Client: Which surface of my target, a Nudix hydrolase domain-containing protein from Actinomycetes, does this 90-residue minibinder cover?

The target: MTGEPVARALLAAGVLFFDPEGRVLLVKPTYKDGWEVPGGHVLPGEAPTAAAVREVAEELGVPARLGPLLVVDWAPMGPEDRVLFLFDGGVPDREWRERLAPDGVEIAEAAFHPPARLDALLPARLARRVRAAVVARAAGRTDHLEHGAVAP

The starting binder: PTREERNEKFKAKLDKIHDDFKAEAEAVTPLEELIEVFSRVNVVFAEALKLEDYLFAKSDNKALIKIVVIFARALEDILEKLQERINALS

Predicted structure:
């Protein structure tokens, strides 16, 4: 039944990793100015958790041990509906942090940044999403967002 | 031509499309023109996503897949920047 009038969305999954000081791991893509969260699109037939793990391995050369889902964000881009999943990656140990190896093709750099820097480093909607995820993590919950803001 | 040569020629075509859109987006100012450019970039972005899906399902050419993924992400960045400017003017 092609063309049935139902919503369709592009799915993406990312992971928030923290250091012991509470700084957040961001990545600098090769294809744009500014920073992003590790992650990417969910492929057909792939669960968001599987996508998050795959993208971290591809982009950074390290395993991801996912904790809970922190936020789900309905965040369309123009006419394209999008749903983004952001998982807790926890506080990886020093060996993991020393092994970070940006792939050089999609990701030029990876570094931990203090939360105070998020507005300077990230697009506004992504900065809201990450801040909401940090709040959700501290509260032990998963939050539903729209455009990076907690939905009523 | 070799697979590498075909991939690089294709990449060059995609790079030109991206560079032309980026330059156009940076040059336009009036709201109506911003919306028009957004629409055209979004059509090509949607096509890039469909090609990406096709290649993941049907191709073993990992280098080509990466070329298309990067192109799609670069177009997405143009769209995000245009959207922010449109929002600021509306």
């Amino acid at each position: 039944m092609t063309g049935e009038p139902v919503a369709r969305a592009l799915l993406a999954a990312g992971v928030l990793f923290f250091d012991p000081e509470g700084r957040v791991l961001l990545v600098k893509p090769t294809y744009k100015d500014g920073w992003e969260v590790p992650g990417g699109h969910v492929l057909p037939g792939e669960a968001p958790t599987a996508a998050a793990v795959r993208e971290v391995a591809e982009e950074l050369g390290v395993p991801a041990r996912l904790g809970p889902l922190l936020v789900v964000d309905w965040a369309p881009m123009g006419p394209e509906d999008r749903v983004l999943f952001l998982f807790d990656g926890g506080v990886p140990d020093r060996e993991w942090r020393e092994r970070l190896a940006p792939d050089g093709v999609e990701i030029a750099e990876a570094a931990f940044h203090p939360p105070a820097r998020l507005d300077a480093l990230l697009p506004a909607r992504l900065a809201r999403r990450v801040r909401a995820a940090v709040v959700a993590r501290a509260a032990g919950r998963t939050d539903h967002l729209e455009h990076g803001a907690v939905a009523p | 031509p070799t697979r590498e040569e075909r991939n690089e020629k294709f990449k060059a075509k995609l790079d030109k499309i991206h560079d032309d859109f980026k330059a156009e987006a940076e040059a336009v100012t009036p709201l109506e023109e911003l919306i028009e450019v957004f629409s055209r970039v979004n059509v090509v972005f949607a096509e890039a996503l469909k090609l990406e899906d096709y290649l993941f399902a049907k191709s073993d050419n990992k280098a080509l897949i990466k070329i298309v993924v990067i192109f799609a992400r670069a177009l997405e960045d143009i769209l995000e920047k245009l959207q922010e400017r449109i929002n600021a003017l509306s």

Consultant: Mostly loops, with some adjoining strand. Binder helix 3 runs across target residues D103, V105, E106, Y31, K32, R82 and M77, while helix 2 covers the target's L10, L43 and the loop from M77 to P79. All structures and binding effects here are computed, not measured.

Client: Each trial builds on the best design so far, the baseline. The opening substitution is A74F, in helix 3, where the alanine only grazes target Y31. Frankly, is it bad news for binding?

Consultant: Yes, predicted binding suffers, and the binder has no reliable placement. A phenyl ring may be too bulky beside Y31.

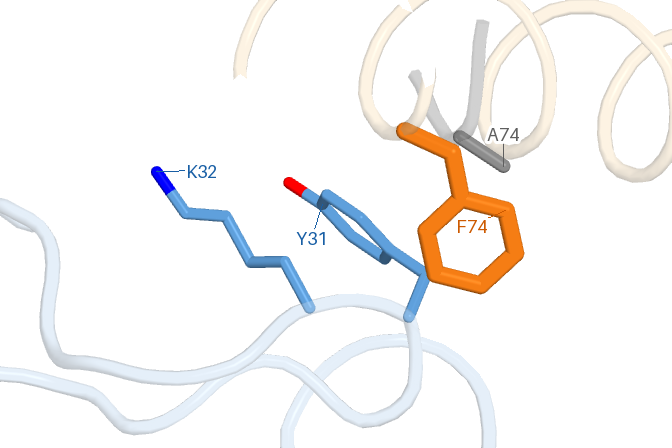
Binder substitution A74F is shown with the old side chain in gray, the new one in orange, and target Y31 and K32 in blue. The close-ups each come from a single predicted structure, whose polar contacts are dashed; the text follows the consensus of the predictions, so the two can differ.

Client: R73I replaces a helix 3 arginine that rests against target Y31. Is that enhancing, neutral or detrimental?

Consultant: Detrimental, by prediction. The binder's position becomes uncertain, so there are no new contacts to read. Isoleucine lacks arginine's reach and charge, and either could matter.

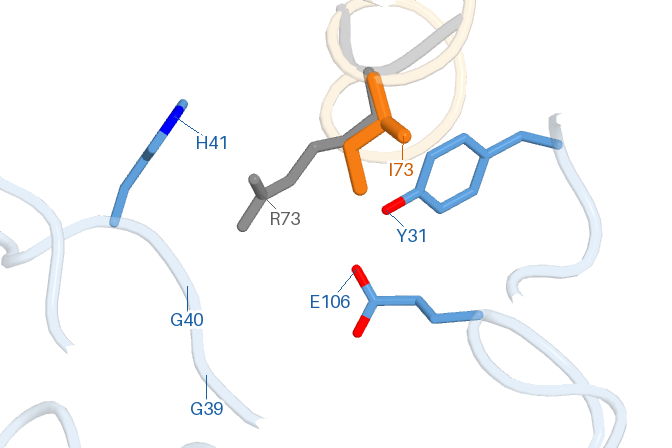
R73I is overlaid on the earlier design's pose, with target Y31, H41 and E106.

Client: R73T swaps that same arginine for a small polar residue. Is this a weaker or stronger partner for the target?

Consultant: Weaker, the prediction suggests, again without a dependable pose. Polarity alone seems not to replace arginine.

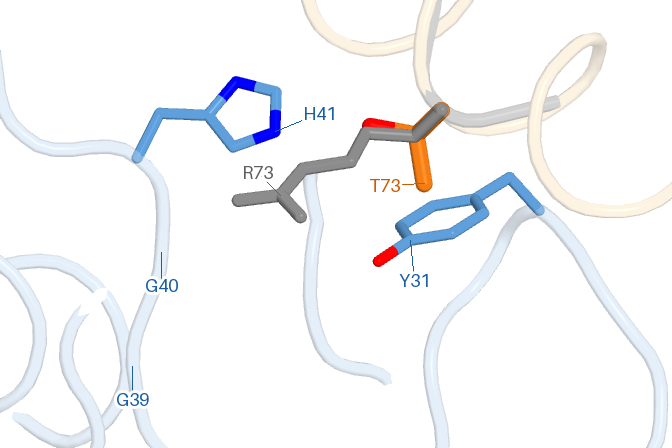
R73T is overlaid on the earlier design's pose, with target Y31, G39, G40 and H41.

Client: E76F removes a helix 3 glutamate that forms a salt bridge with target R82. Does that hurt?

Consultant: Yes, binding is expected to suffer, and no convincing complex emerges. Phenylalanine cannot supply the negative charge that pairs with R82, which is a plausible cause.

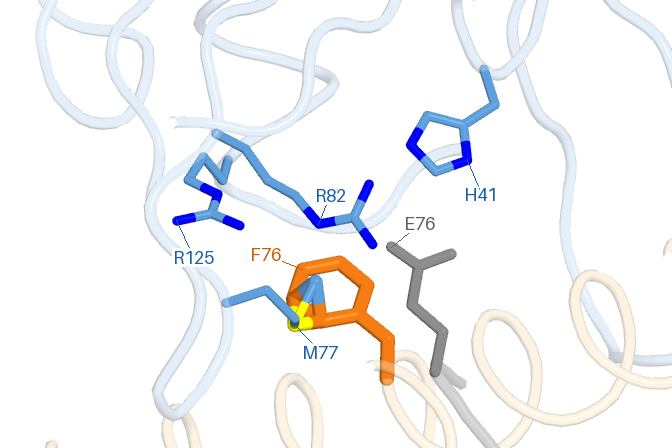
E76F is shown with target H41, M77, R82 and R125.

Client: F45N and E80F come together. Binder F45, in helix 2, has no consistent target contact, while binder E80, in helix 3, lies against target M77 and pairs with R82. How would you classify the effect?

Consultant: As detrimental to predicted affinity, with the binding mode unresolved. Losing the salt bridge could be responsible, or asparagine could loosen the binder's own packing. The trial cannot separate the two.

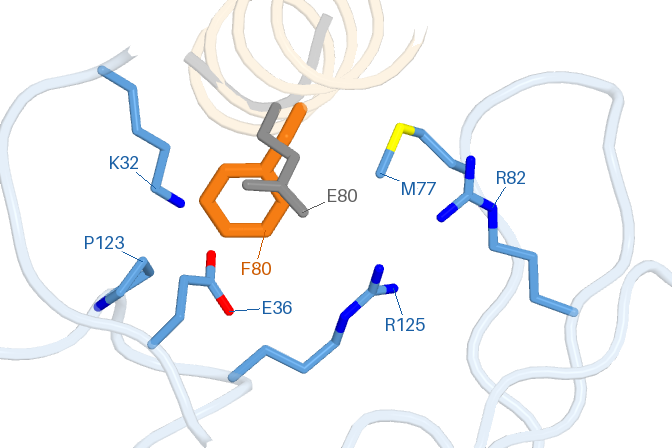
Binder E80F is shown with target K32, M77, R82 and R125.

Client: E80R alone reverses the binder's charge beside target M77 and R82. Weaker or stronger?

Consultant: Weaker, as modelled, and the binder cannot be placed with confidence. Arginine would trade attraction to R82 for likely repulsion.

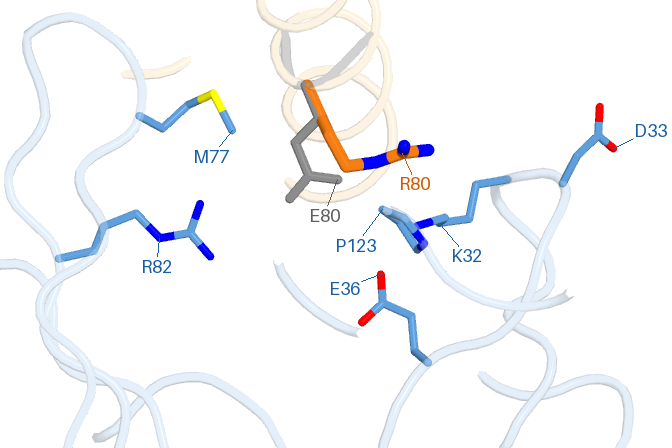
Binder E80R is overlaid on the earlier design's pose, with target K32, M77 and R82.

Client: R73M puts a long, flexible side chain where the arginine meets target Y31. Is that bad news?

Consultant: Yes, computed binding drops, with no trustworthy pose. Length and flexibility apparently do not suffice, which points toward arginine's charged, hydrogen-bonding tip.

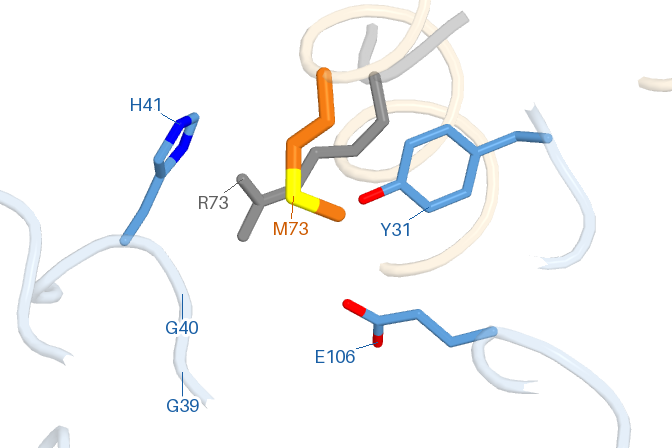
R73M is shown with target Y31, H41 and E106.

Client: E76Y puts tyrosine in place of the glutamate paired with target R82. Enhancing, neutral or detrimental?

Consultant: Detrimental in the prediction, and the complex is poorly defined. Tyrosine adds a hydroxyl but, like phenylalanine, is bulky and uncharged, and either property might explain the loss.

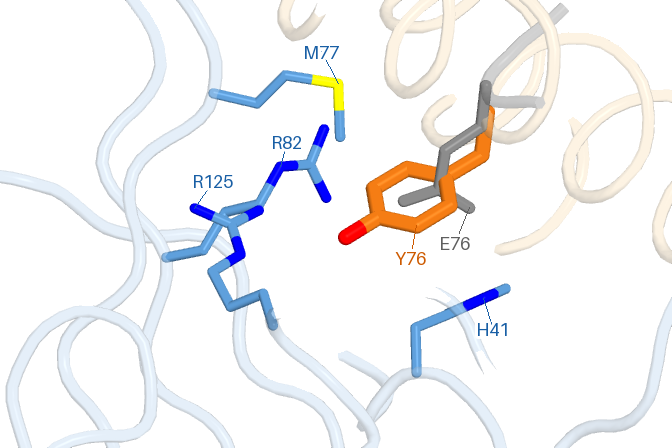
E76Y is shown with target H41, M77, R82 and R125.

Client: Does R73V, with valine replacing the arginine against target Y31, make a weaker or stronger partner?

Consultant: A weaker one, it appears from the prediction, with no settled placement. Valine, isoleucine, threonine and methionine all lack the positive charge, which probably suits this acidic part of the target. The starting design remains the baseline.

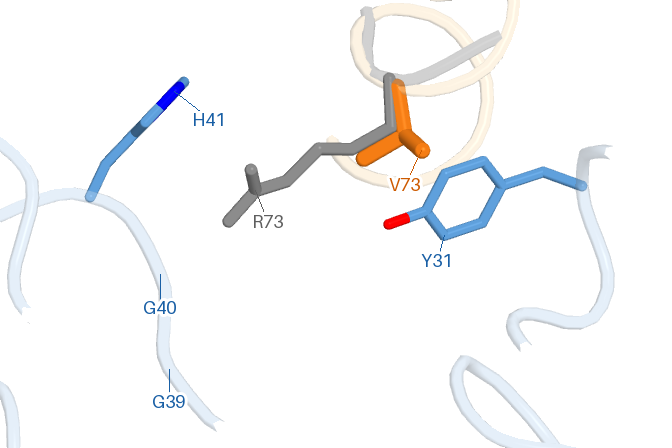
R73V is overlaid on the earlier design's pose, with target Y31, G39, G40 and H41.

Client: Q83D sits toward the end of helix 3, where the glutamine just brushes target M77 and G78. Plainly, does it hurt binding?

Consultant: No, good news: predicted binding rises greatly, and Q83D enters the baseline. The aspartate nestles against M77 and hydrogen-bonds to the backbone of G78. Elsewhere, binder A74 settles against target Y31, and binder E76 gains a hydrogen bond to target H41. A short carboxylate is well suited to accepting a hydrogen bond from a backbone amide, so it may pin this end of the helix and help seat the rest.

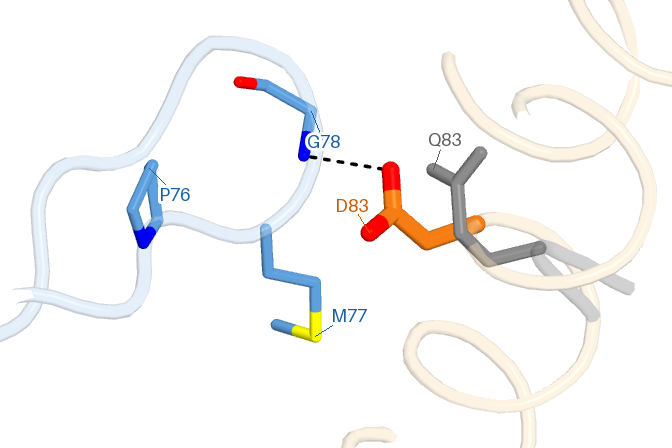
Q83D is shown with target P76, M77 and G78.

Client: V69K changes a helix 3 valine that hardly reaches target E106. How do you classify it?

Consultant: As enhancing predicted affinity, so it is carried forward with Q83D. The lysine lies along E106 and forms salt bridges with target E55, E58 and E106. That acidic cluster probably outweighs the nearby positive charge of target R54. Binder R73 meanwhile gives up salt bridges to target E55, E59 and E106, and gains packing and a hydrogen bond with target H41.

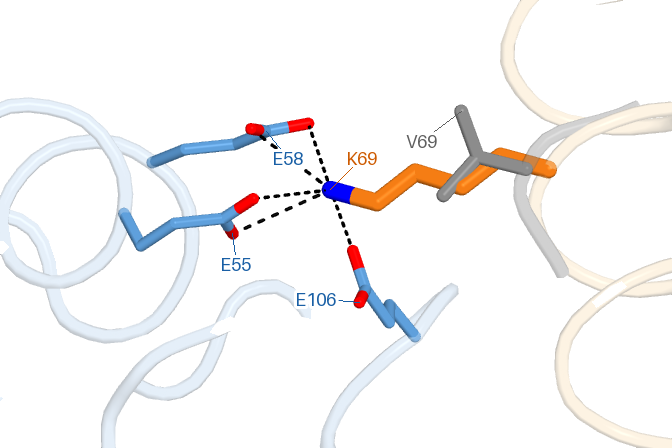
V69K is shown with target E55, E58 and E106.

Client: D53K is paired with A74W. In the baseline, D53 in helix 2 skims target P44, and the contact of A74 with target Y31 is marginal. Weaker or stronger?

Consultant: Weaker, by prediction, so neither is kept. K53 packs against P44 and W74 against Y31, and binder F56 reaches target R54. However, binder I70 loses Y31, and binder D77 loses its salt bridge to target K32. The tryptophan may crowd its neighbours off that loop, which would fit A74F, but the lysine could share the blame.

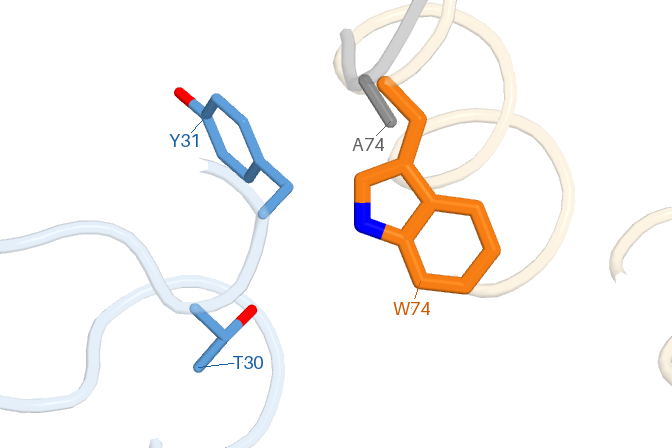
A74W is shown with target T30 and Y31.

Client: A46L and D53A are both in helix 2. A46 has no regular partner on the target, and D53 still only skims P44. Is this pair bad news?

Consultant: No, modelled binding rises, and both join the baseline. L46 packs against the target's L10 and E80, and A53 against P44. Binder N42 also meets target E80, and binder L49 gains packing with target L10 and H41. In exchange, binder R73 lets go of H41, and binder E76 loses packing against target R82. Leucine plausibly fills a gap by L10, while alanine may suit the nonpolar proline better than a charged residue does. Neither can be credited alone.

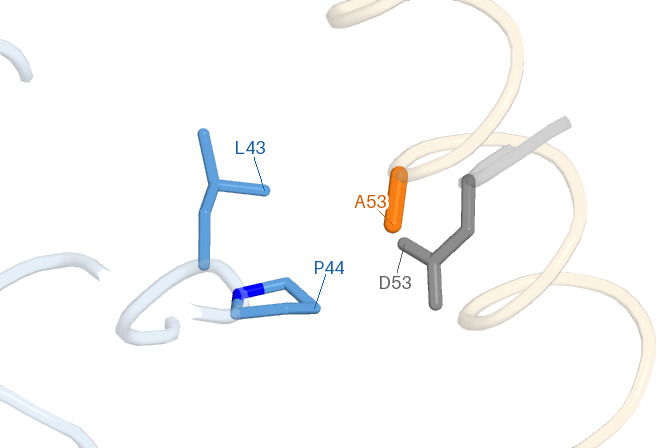
D53A is shown with target L43 and P44.

Client: E52H alters a helix 2 glutamate with no lasting target contact. Enhancing, neutral or detrimental?

Consultant: Enhancing, as computed, and it is added to the baseline. The histidine only grazes target L43. Binder R73, whose partners vary between models, gains a hydrogen bond to target Y31 while losing one to the G39 backbone and a salt bridge to E55. These contacts do not clearly explain the gain.

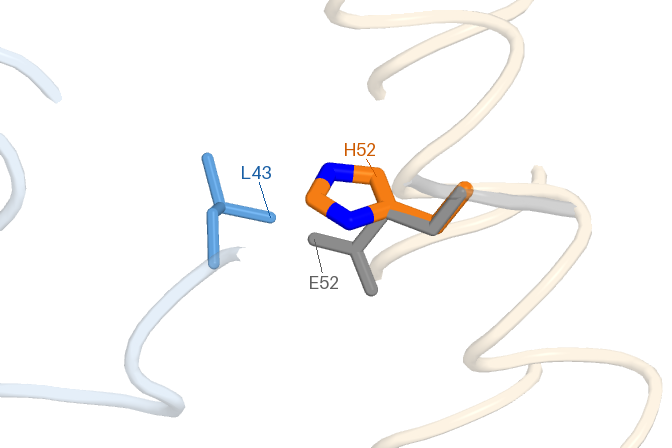
E52H is shown with target L43.

Client: E80L puts leucine where the binder's glutamate touches target M77 and pairs with R82. A weaker or stronger partner?

Consultant: Apparently neither: predicted binding is about the same, and the baseline stands. Leucine gives up the salt bridge but packs against target M77 and R125. Binder F45 also reaches M77, and binder R73 recovers its links to target G39 and E55. These gains may offset the loss. The salt bridge thus looks dispensable here, so the earlier results with E80F and E80R might reflect bulk, positive charge, the accompanying F45N or the different baseline.

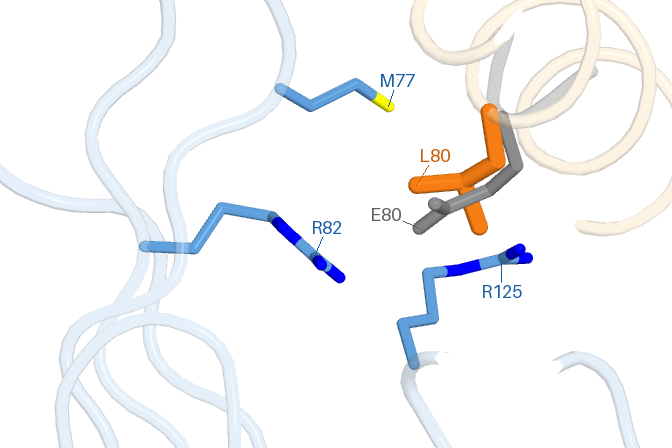
Binder E80L is shown with target M77, R82 and R125.

Client: E84V changes a helix 3 glutamate in faint contact with target P123. Is that bad news for binding?

Consultant: No, it is neutral news: expected binding hardly changes, and the substitution is not kept. Valine makes no persistent target contact, so this position probably lies outside the working interface.

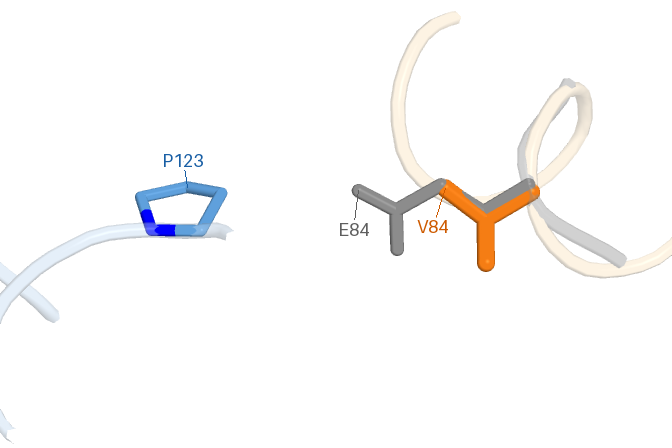
E84V is shown with target P123.

Client: Which design is best overall?

Consultant: The one carrying A46L, E52H, D53A, V69K and Q83D. It is predicted to bind far better than the start, with a confidently modelled interface.

Its sequence: PTREERNEKFKAKLDKIHDDFKAEAEAVTPLEELIEVFSRVNVVFLEALKLHAYLFAKSDNKALIKIVKIFARALEDILEKLDERINALS

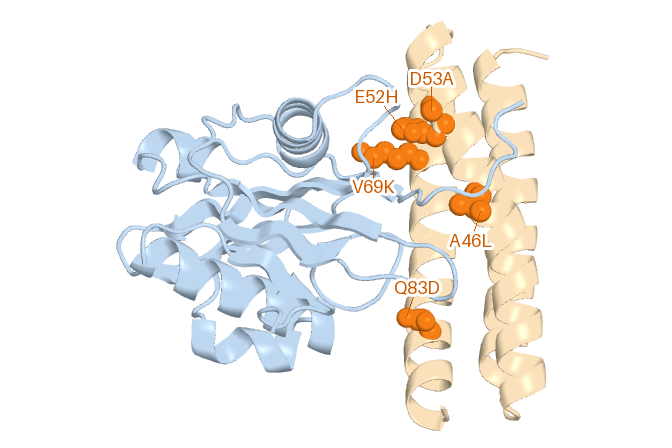
The whole final complex is shown with the target in pale blue, the binder in pale orange, and side chains that differ from the start as orange spheres.

Client: So what does this target want from a binder?

Consultant: The predictions favor a helix 3 whose charges mirror the target's. At one end, binder K66, K69 and R73 face the acidic patch of target E36, E55, E58, D103 and E106, while binder I70 packs against target Y31 and V105. Further along, acidic residues suit it: binder E76 pairs with target R82, D77 pairs with target K32, and the short D83 hydrogen-bonds to the target's G78 backbone.

On helix 2 they favor mostly nonpolar side chains: F38 on the target's M77 loop, F45, L46 and L49 around target L10, A53 on target P44, and F56 on target L43. Histidine is preferred to glutamate at binder position 52, for unclear reasons. Binder position 80 accepts glutamate or leucine, and position 84 glutamate or valine.

They argue against uncharged replacements for R73, aromatic rings at binder positions 74 and 76, and arginine at binder position 80, beside the target's R82.